# A helical minibinder against calmodulin-like protein 3

Calmodulin-like protein 3 is a calcium-binding relative of calmodulin. The site studied here lay in its C-terminal lobe, a hydrophobic patch rich in phenylalanine, leucine and methionine with a largely acidic rim.

Target sequence: MANQLTEEQIAEFKEAFSLFDKDGDGCITTQELGTVMRSLGQNPTEAELQDMVNEIDKDGNGTVDFPEFLTMMSRKMKDTDSEEEIREAFRVFDKDGNGFVSAAELRHVMTRLGEKLSDEEVDEMIQAADTDGDGQVNYEEFVHMLVSK

Starting binder, 94 residues: MSKKEFRKELKEIKREIRELFRKLSEESGDPEFSGAAYFIFILMVKLVEKSPNKEKMLREIKEFKKELKKAKNKKEALKELVELWRKLMKIEKQ

Modelled complex:
């Protein structure tokens, strides 16, 4: 499951790619990349698309061949799976289901994982992640950060 | 180090660390470990991105990656993660 795509997935990706490879030369434009991904049921953000283009289009020629596309899809599928794992783990912290993690909840999880942090250390971790200044970490913003910057 | 180089290195390190945590979760039979550990690591990354000491902190993250590769179980990995936090906070408070 880790880095391998199934033959069914590869065939699905090739079929979608081929719809945009109108000249049959094995390439699509980088502008078409988002459209191809959406046809496959993906919803990349603009930041994600820009990162993918920057990794592939080193020469600035504006095209992507199928091996490059397949490599990007393999990475994207892997990133999506990791995002879900983090959401599920975060739900363990957020027992109230309110979308926030408190210092007490973070301390409880760290203790469960087998490490003791001082109250000061836990507070510092929360403050580092706390974009709103309310003493809690909004996990939806945090999950979003994993796939952007 | 340029902004572009910093972002590229950090992105690759984040991918490598995430994969290492996933492997430890699979080996330990604790599927929630990878998400919890990565959540904590990303808190540290956010500190690094805001810090005037980016290069110093990035060097500590690179050393952490080396030690994480040696970790044989999730308990050792978590210990290294907490040590990284303490080192980063020491740098930030200087």
């Amino acid at each position: 499951m880790a880095n391998q795509l199934t033959e069914e997935q590869i065939a699905e990706f090739k079929e979608a790619f081929s719809l945009f490879d109108k000249d049959g030369d094995g390439c699509i434009t980088t502008q078409e990349l988002g459209t191809v991904m959406r046809s496959l049921g993906q919803n990349p953000t603009e930041a994600e698309l820009q990162d993918m283009v920057n990794e592939i289009d080193k020469d600035g020629n504006g095209t992507v061949d199928f091996p490059e596309f397949l490599t990007m899809m393999s990475r994207k599928m892997k990133d999506t799976d990791s995002e879900e794992e983090i959401r599920e783990a975060f739900r363990v912290f957020d027992k109230d289901g309110n979308g926030f993690v408190s210092a007490a909840e973070l301390r409880h999880v760290m203790t469960r994982l087998g490490e003791k942090l001082s109250d000061e250390e836990v507070d510092e971790m929360i403050q580092a992640a706390d974009t709103d200044g309310d003493g809690q970490v909004n996990y939806e913003e945090f999950v979003h950060m994993l796939v952007s910057k | 180090m340029s902004k572009k180089e910093f972002r590229k290195e950090l992105k690759e390190i984040k991918r490598e660390i995430r994969e290492l945590f996933r492997k430890l979760s699979e080996e330990s039979g604790d599927p929630e470990f990878s998400g919890a550990a990565y959540f904590i690591f990303i808190l540290m990354v956010k500190l690094v991105e805001k810090s005037p000491n980016k290069e110093k902190m990035l060097r500590e993250i690179k050393e952490f990656k080396k030690e994480l590769k040696k970790a044989k179980n999730k308990k050792e990995a978590l210990k290294e993660l907490v040590e990284l936090w303490r080192k980063l906070m020491k740098i930030e408070k200087q």

All structures and outcomes below are computed predictions, and none was verified by experiment. Each trial edited the parent, meaning the best binder so far, and was compared with it. Edits came in groups, so explanations involving any single edit are inferences.

## Helices 2 and 4 across the patch

Trial 1, p.Ser34Gln/p.Val82His/p.Trp85Asn, was predicted to be harmful. In the parent, Ser34 hydrogen-bonded to target Glu85, while on helix 4 Val82 lay against target Glu115 and Leu117, and Trp85 against target Glu124 and Met125. The variant could not be placed reliably, but its more polar side chains may have given up useful packing.

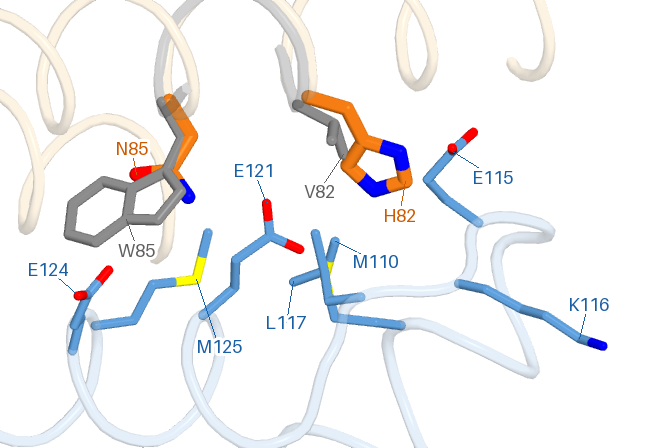
The p.Trp85Asn/p.Val82His edits, overlaid on the parent's pose near target Glu115, Leu117, Glu124 and Met125, with old side chains gray, new ones orange and target residues blue. Only one of the repeated predictions is pictured each time, with dashes for its possible hydrogen bonds; the text goes by what most predictions agree on, which may be fewer bonds.

Computed binding went down in trial 2, p.Glu32Ala/p.Gly35Ala. On helix 2, Glu32 had rested on target Val92 and formed a salt bridge with target Arg112, while Gly35 grazed target Ala89. The new pose was uncertain, though alanine could not have kept the salt bridge.

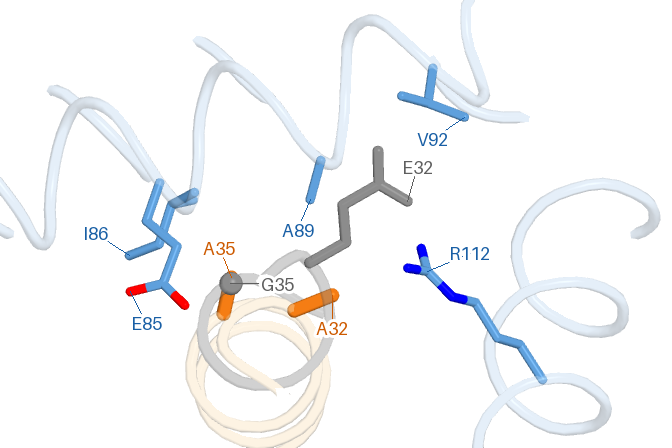
The p.Glu32Ala/p.Gly35Ala edits beside target Ala89, Val92 and Arg112.

Trial 3, p.Glu19Asp/p.Ser34Pro/p.Lys50Met, was predicted to be harmless but no improvement. Binder Glu19 had no stable partner, and Lys50 only skimmed target Ala128. Proline removed the hydroxyl that bonded to target Glu85, suggesting that this bond was dispensable, although no trustworthy pose emerged.

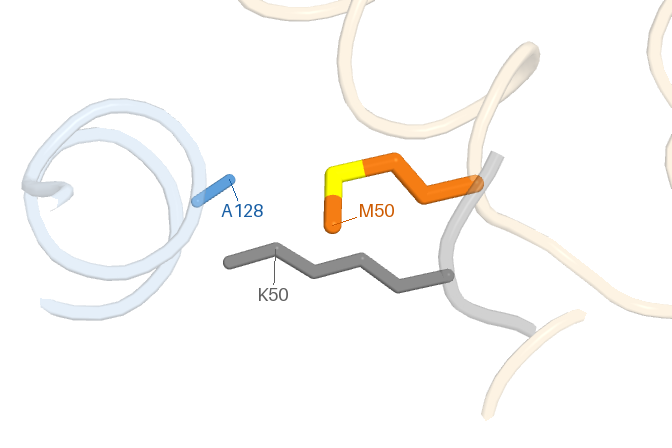
The p.Lys50Met edit near target Ala128.

In trial 4, p.Glu32Gly/p.Phe39Ile/p.Trp85Glu was expected to hurt. The binder lost the acid facing target Arg112 and the ring nestled among target Phe90, Phe93 and Val137, and it gained a negative charge where tryptophan had met target Glu124. Any of these could have mattered, and the pose again remained unresolved. The starting design was still the parent.

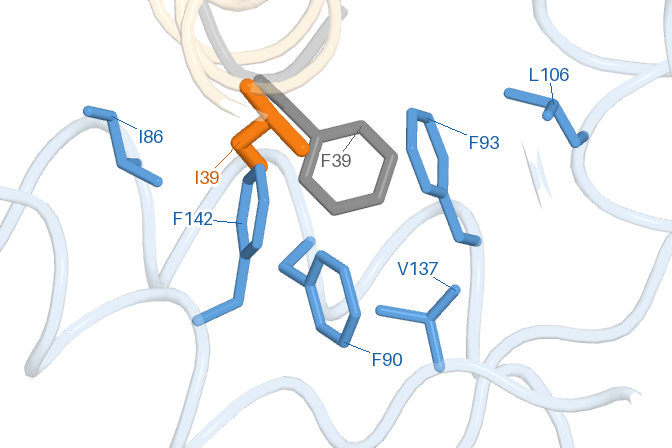
The p.Phe39Ile edit, overlaid on the parent's pose among target Phe90, Phe93 and Val137.

## Helix 1 and the flanks of helix 2

Computed binding went up in trial 5, p.Arg22Leu/p.Phe33Glu/p.Ile42Trp, and the variant became the parent. On helix 1, Leu22 traded a salt bridge with target Glu85 for packing on target Ser82, while binder position 33 still only brushed target Leu113. Isoleucine 42 had contacted target Phe142 and Leu146; tryptophan reached target Ala129, Phe142 and Met145. The binder shifted, bringing its Lys14 and Val45 onto target Met145 and its Phe41 onto target Leu146, so the benefit may have come from the new seating.

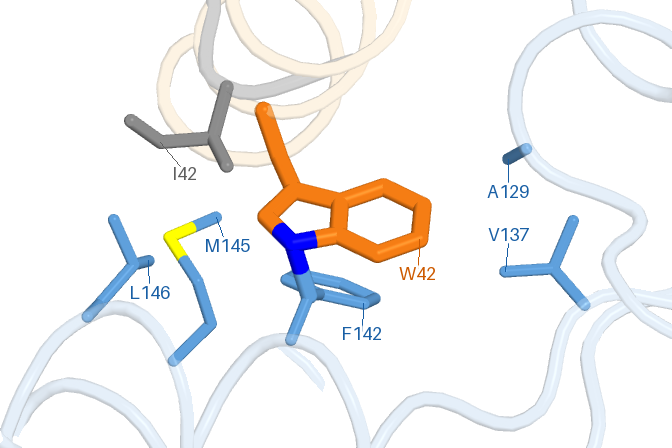
The p.Ile42Trp edit among target Ala129, Phe142, Met145 and Leu146.

Trial 6, p.Phe21Val/p.Leu22Ala/p.Lys50Arg, left computed binding about level and was not kept. Binder position 21 had no lasting contact either way. Ala22 let go of target Ser82, while Arg50, at the far end of helix 2, gained a hydrogen bond to the backbone of target Ala128. These changes were perhaps minor, or they cancelled.

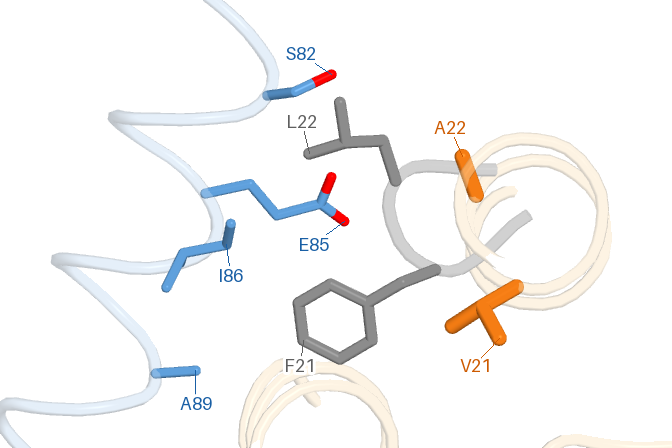
The p.Leu22Ala/p.Phe21Val edits near target Ser82, Glu85 and Ile86.

Trial 7, p.Lys23Tyr/p.Ala36Ile, was predicted to be harmful, leaving the parent in place. Lys23 had grazed target Asn3, and tyrosine found no regular partner. Ile36 pressed on target Phe93, Met110 and Leu113, which alanine had only approached, and also on target Val109. However, binder Phe39 lost target Phe90, suggesting that the added bulk disturbed the neighbouring ring.

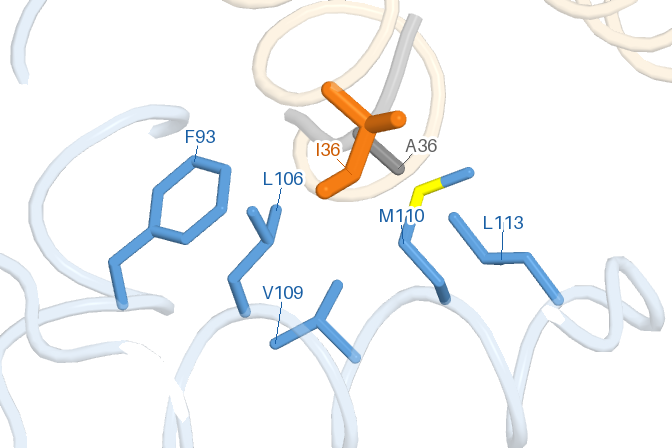
The p.Ala36Ile edit against target Phe93, Val109, Met110 and Leu113.

In trial 8, p.Lys14Ser/p.Lys23Tyr/p.Glu32Asp was expected to help, and all three edits were carried forward. Ser14 gave up target Met145 and just reached target Leu146. Tyr23 again had no partner, which pointed to Ile36 as the likelier problem in trial 7. The shorter Asp32 preserved both the salt bridge to target Arg112 and the packing on target Val92 and Leu113. Binder Phe39 gained target Val101, and binder Lys75 bonded to the backbone of target Leu113, although helix 1 lost contacts with target Asp79 and Ser82.

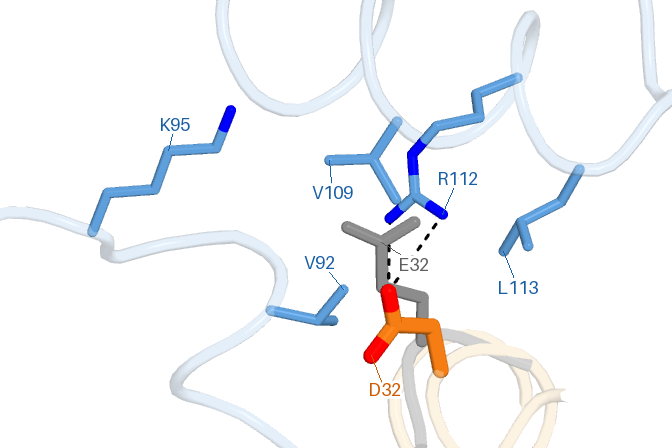
The p.Glu32Asp edit beside target Val92, Arg112 and Leu113.

Trial 9, p.Lys11Ile/p.Arg15Ser/p.Trp42Ala, was predicted to be helpful and supplied the next parent. Ile11 kept target Met145 and exchanged a backbone hydrogen bond with target Ser148 for nonpolar contact with target Leu146. Ser15 dropped arginine's glancing contacts with the target's C-terminus. Ala42 retained target Phe142 and added Leu146, while binder Phe39, Leu43 and Lys46 also closed on target Phe142. Tryptophan was thus unnecessary here, and removing it may have let helix 2 settle closer.

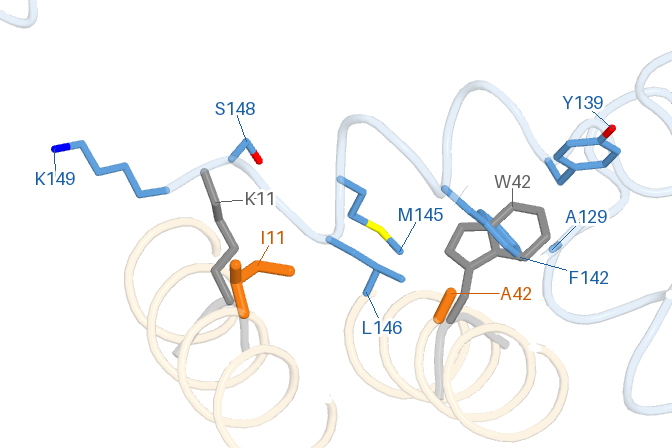
The p.Trp42Ala/p.Lys11Ile edits near target Phe142, Met145, Leu146 and Ser148.

## The rim and the adjoining core

Computed binding fell in trial 10, p.Ser14Val/p.Arg18Glu/p.Leu78Phe, and the edits were dropped. Val14 lost its light touch on target Leu146. Arg18 had paired with target Glu85 and lain on target Ile86; glutamate broke the pair and hardly reached the isoleucine, plausibly a poor charge for this acidic rim. On helix 4, Phe78 met the same target residues as leucine: Met110, Leu113 and Glu115.

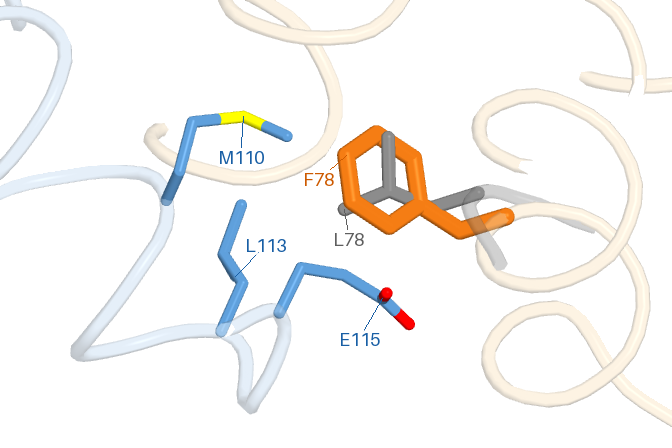
The p.Leu78Phe edit against target Met110, Leu113 and Glu115.

Trial 11, p.Glu33Phe/p.Leu47Ile/p.Lys50Glu, was predicted to be very harmful and was discarded. Binder Phe33 and Ile47 firmed up faint contacts with target Leu113 and Ala128, respectively, but Glu50 lost the hydrogen bond that lysine had by then formed to the latter's backbone. The pose moved, separating binder Ile11 from target Met145 and binder Tyr38 from target Ala89. Since methionine had been tolerated at position 50, the new negative charge was perhaps more costly than the missing bond.

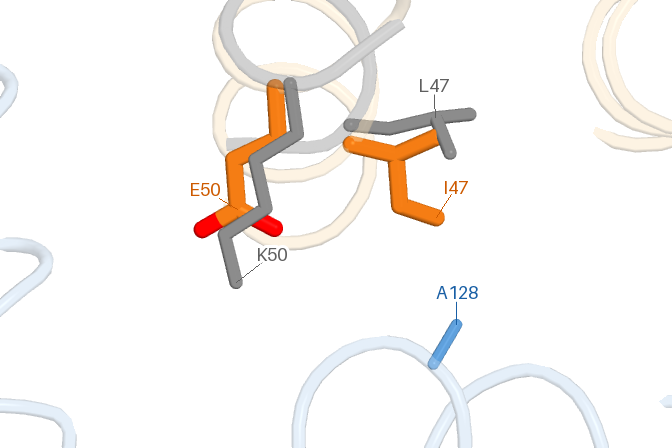
The p.Lys50Glu/p.Leu47Ile edits near target Ala128, with the parent overlaid on the variant's pose.

Computed binding dropped sharply in trial 12, p.Arg18Val/p.Tyr38Phe/p.Val82Tyr, so the parent stood. Val18 gave up the salt bridge to target Glu85 while adding target Phe142 and Leu146. Phe38 kept target Ala89 and Phe90 and added Ile86, and Tyr82 spread from target Glu115 to Met110 and Leu117. Yet the binder shifted, and its Asp32, Ala36 and Phe39 lost target Val92, Phe93 and Phe142, respectively. The extra packing apparently came at the expense of helix 2's fit.

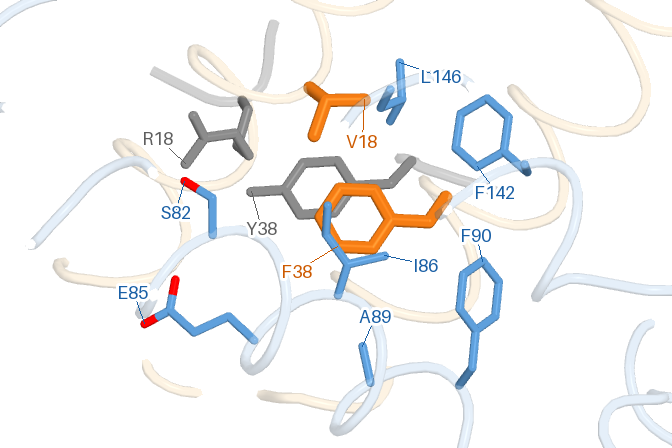
The p.Tyr38Phe/p.Arg18Val edits near target Glu85, Ile86, Ala89 and Phe90.

In trial 13, p.Ser15Asn/p.Phe64Ala was expected to help, and the variant replaced the parent. Unlike serine, Asn15 brushed target Leu146, while position 64, on binder helix 3, had no persistent target contact before or after. Binder Lys46 gained target Met145, but these small changes did not clearly explain the result.

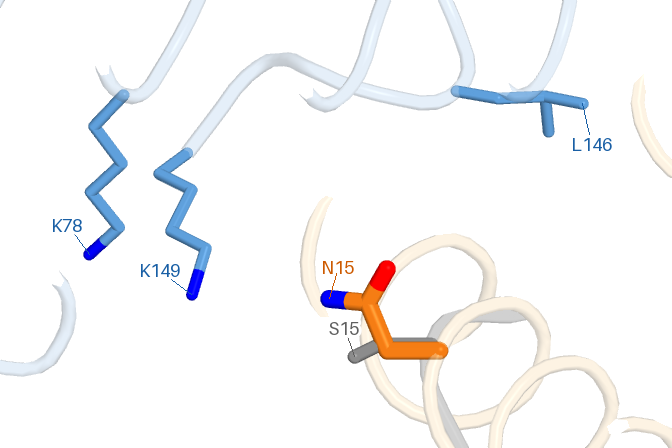
The p.Ser15Asn edit near target Leu146 and Lys149.

Trial 14, p.Leu43Ile/p.Lys46Ile, was predicted to be harmful and was not retained. Ile43 met target Met125 and Phe142, as leucine had. Ile46 kept target Phe142 and Met145 and added Ala129, but forfeited the salt bridge to target Glu141. Lysine probably suited this boundary because its chain could pack while its tip met the acid.

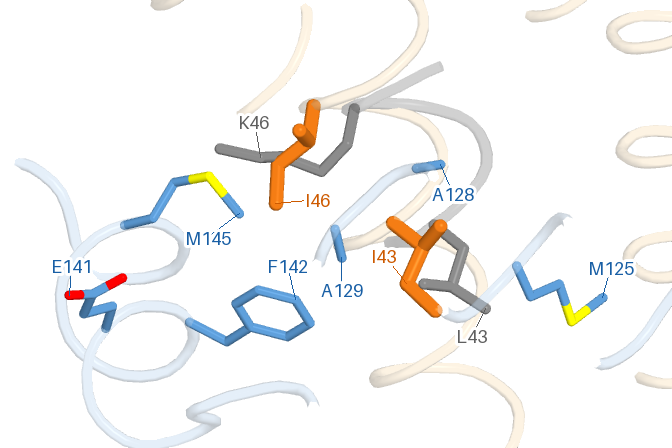
The p.Lys46Ile/p.Leu43Ile edits near target Met125, Glu141, Phe142 and Met145.

Trial 15, p.Leu43Ala/p.Val82Ala/p.Lys93Gln, was expected to hurt badly and was also set aside. Ala43 held target Met125 but lost Phe142, and Ala82 swapped target Glu115 for Leu117. Gln93, late in helix 4, could not keep lysine's salt bridges to target Glu120 and Glu124. Binder Ile11 also left target Met145 and Leu146, so both packing and charge pairing seemed to suffer.

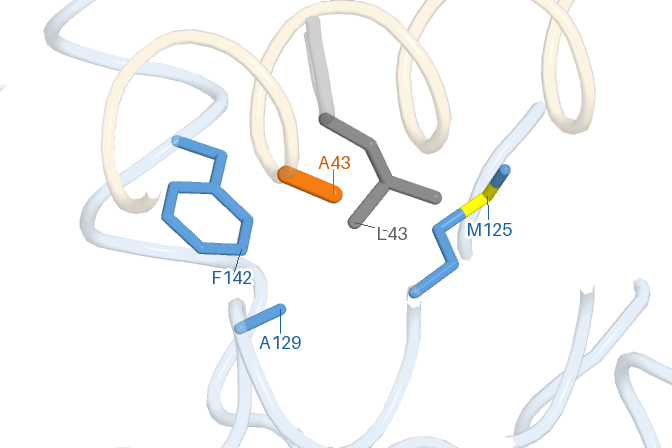
The p.Leu43Ala edit near target Met125, Ala129 and Phe142.

## The interface as a whole

The best design came from trial 13. It had a confidently modelled interface and far better computed binding than the start, from which it differed by p.Lys11Ile/p.Lys14Ser/p.Arg15Asn/p.Arg22Leu/p.Lys23Tyr/p.Glu32Asp/p.Phe33Glu/p.Ile42Ala/p.Phe64Ala.

Final binder: MSKKEFRKELIEISNEIRELFLYLSEESGDPDESGAAYFIFALMVKLVEKSPNKEKMLREIKEAKKELKKAKNKKEALKELVELWRKLMKIEKQ

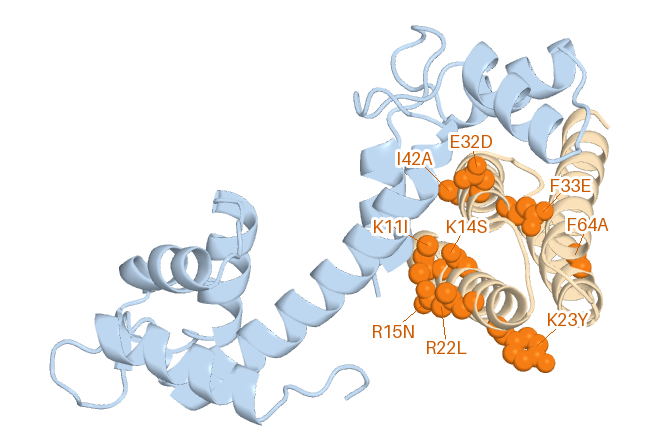
The final complex, with the target pale blue, the binder pale orange and side chains differing from the start as orange spheres.

The predictions favored a binder with helix 2 seated closely in the hydrophobic patch: an aromatic ring at 39 among target Phe90, Phe93 and Phe142, leucine at 43, and small side chains at 36 and, in the later designs, 42. Nonpolar binder residues Ile11, Leu78, Val82 and Trp85 flanked this core. At the rim, they favored an acid at binder position 32 for target Arg112, lysines at 46 and 93 for the target's glutamates, and arginine at 18 near target Glu85.

They disfavored edit groups that removed these charges, put acids at binder positions 18, 50 or 85, shrank 39 or 43, or enlarged 36 or 82. Added hydrophobic contact was generally not favored when it disturbed the fit of helix 2.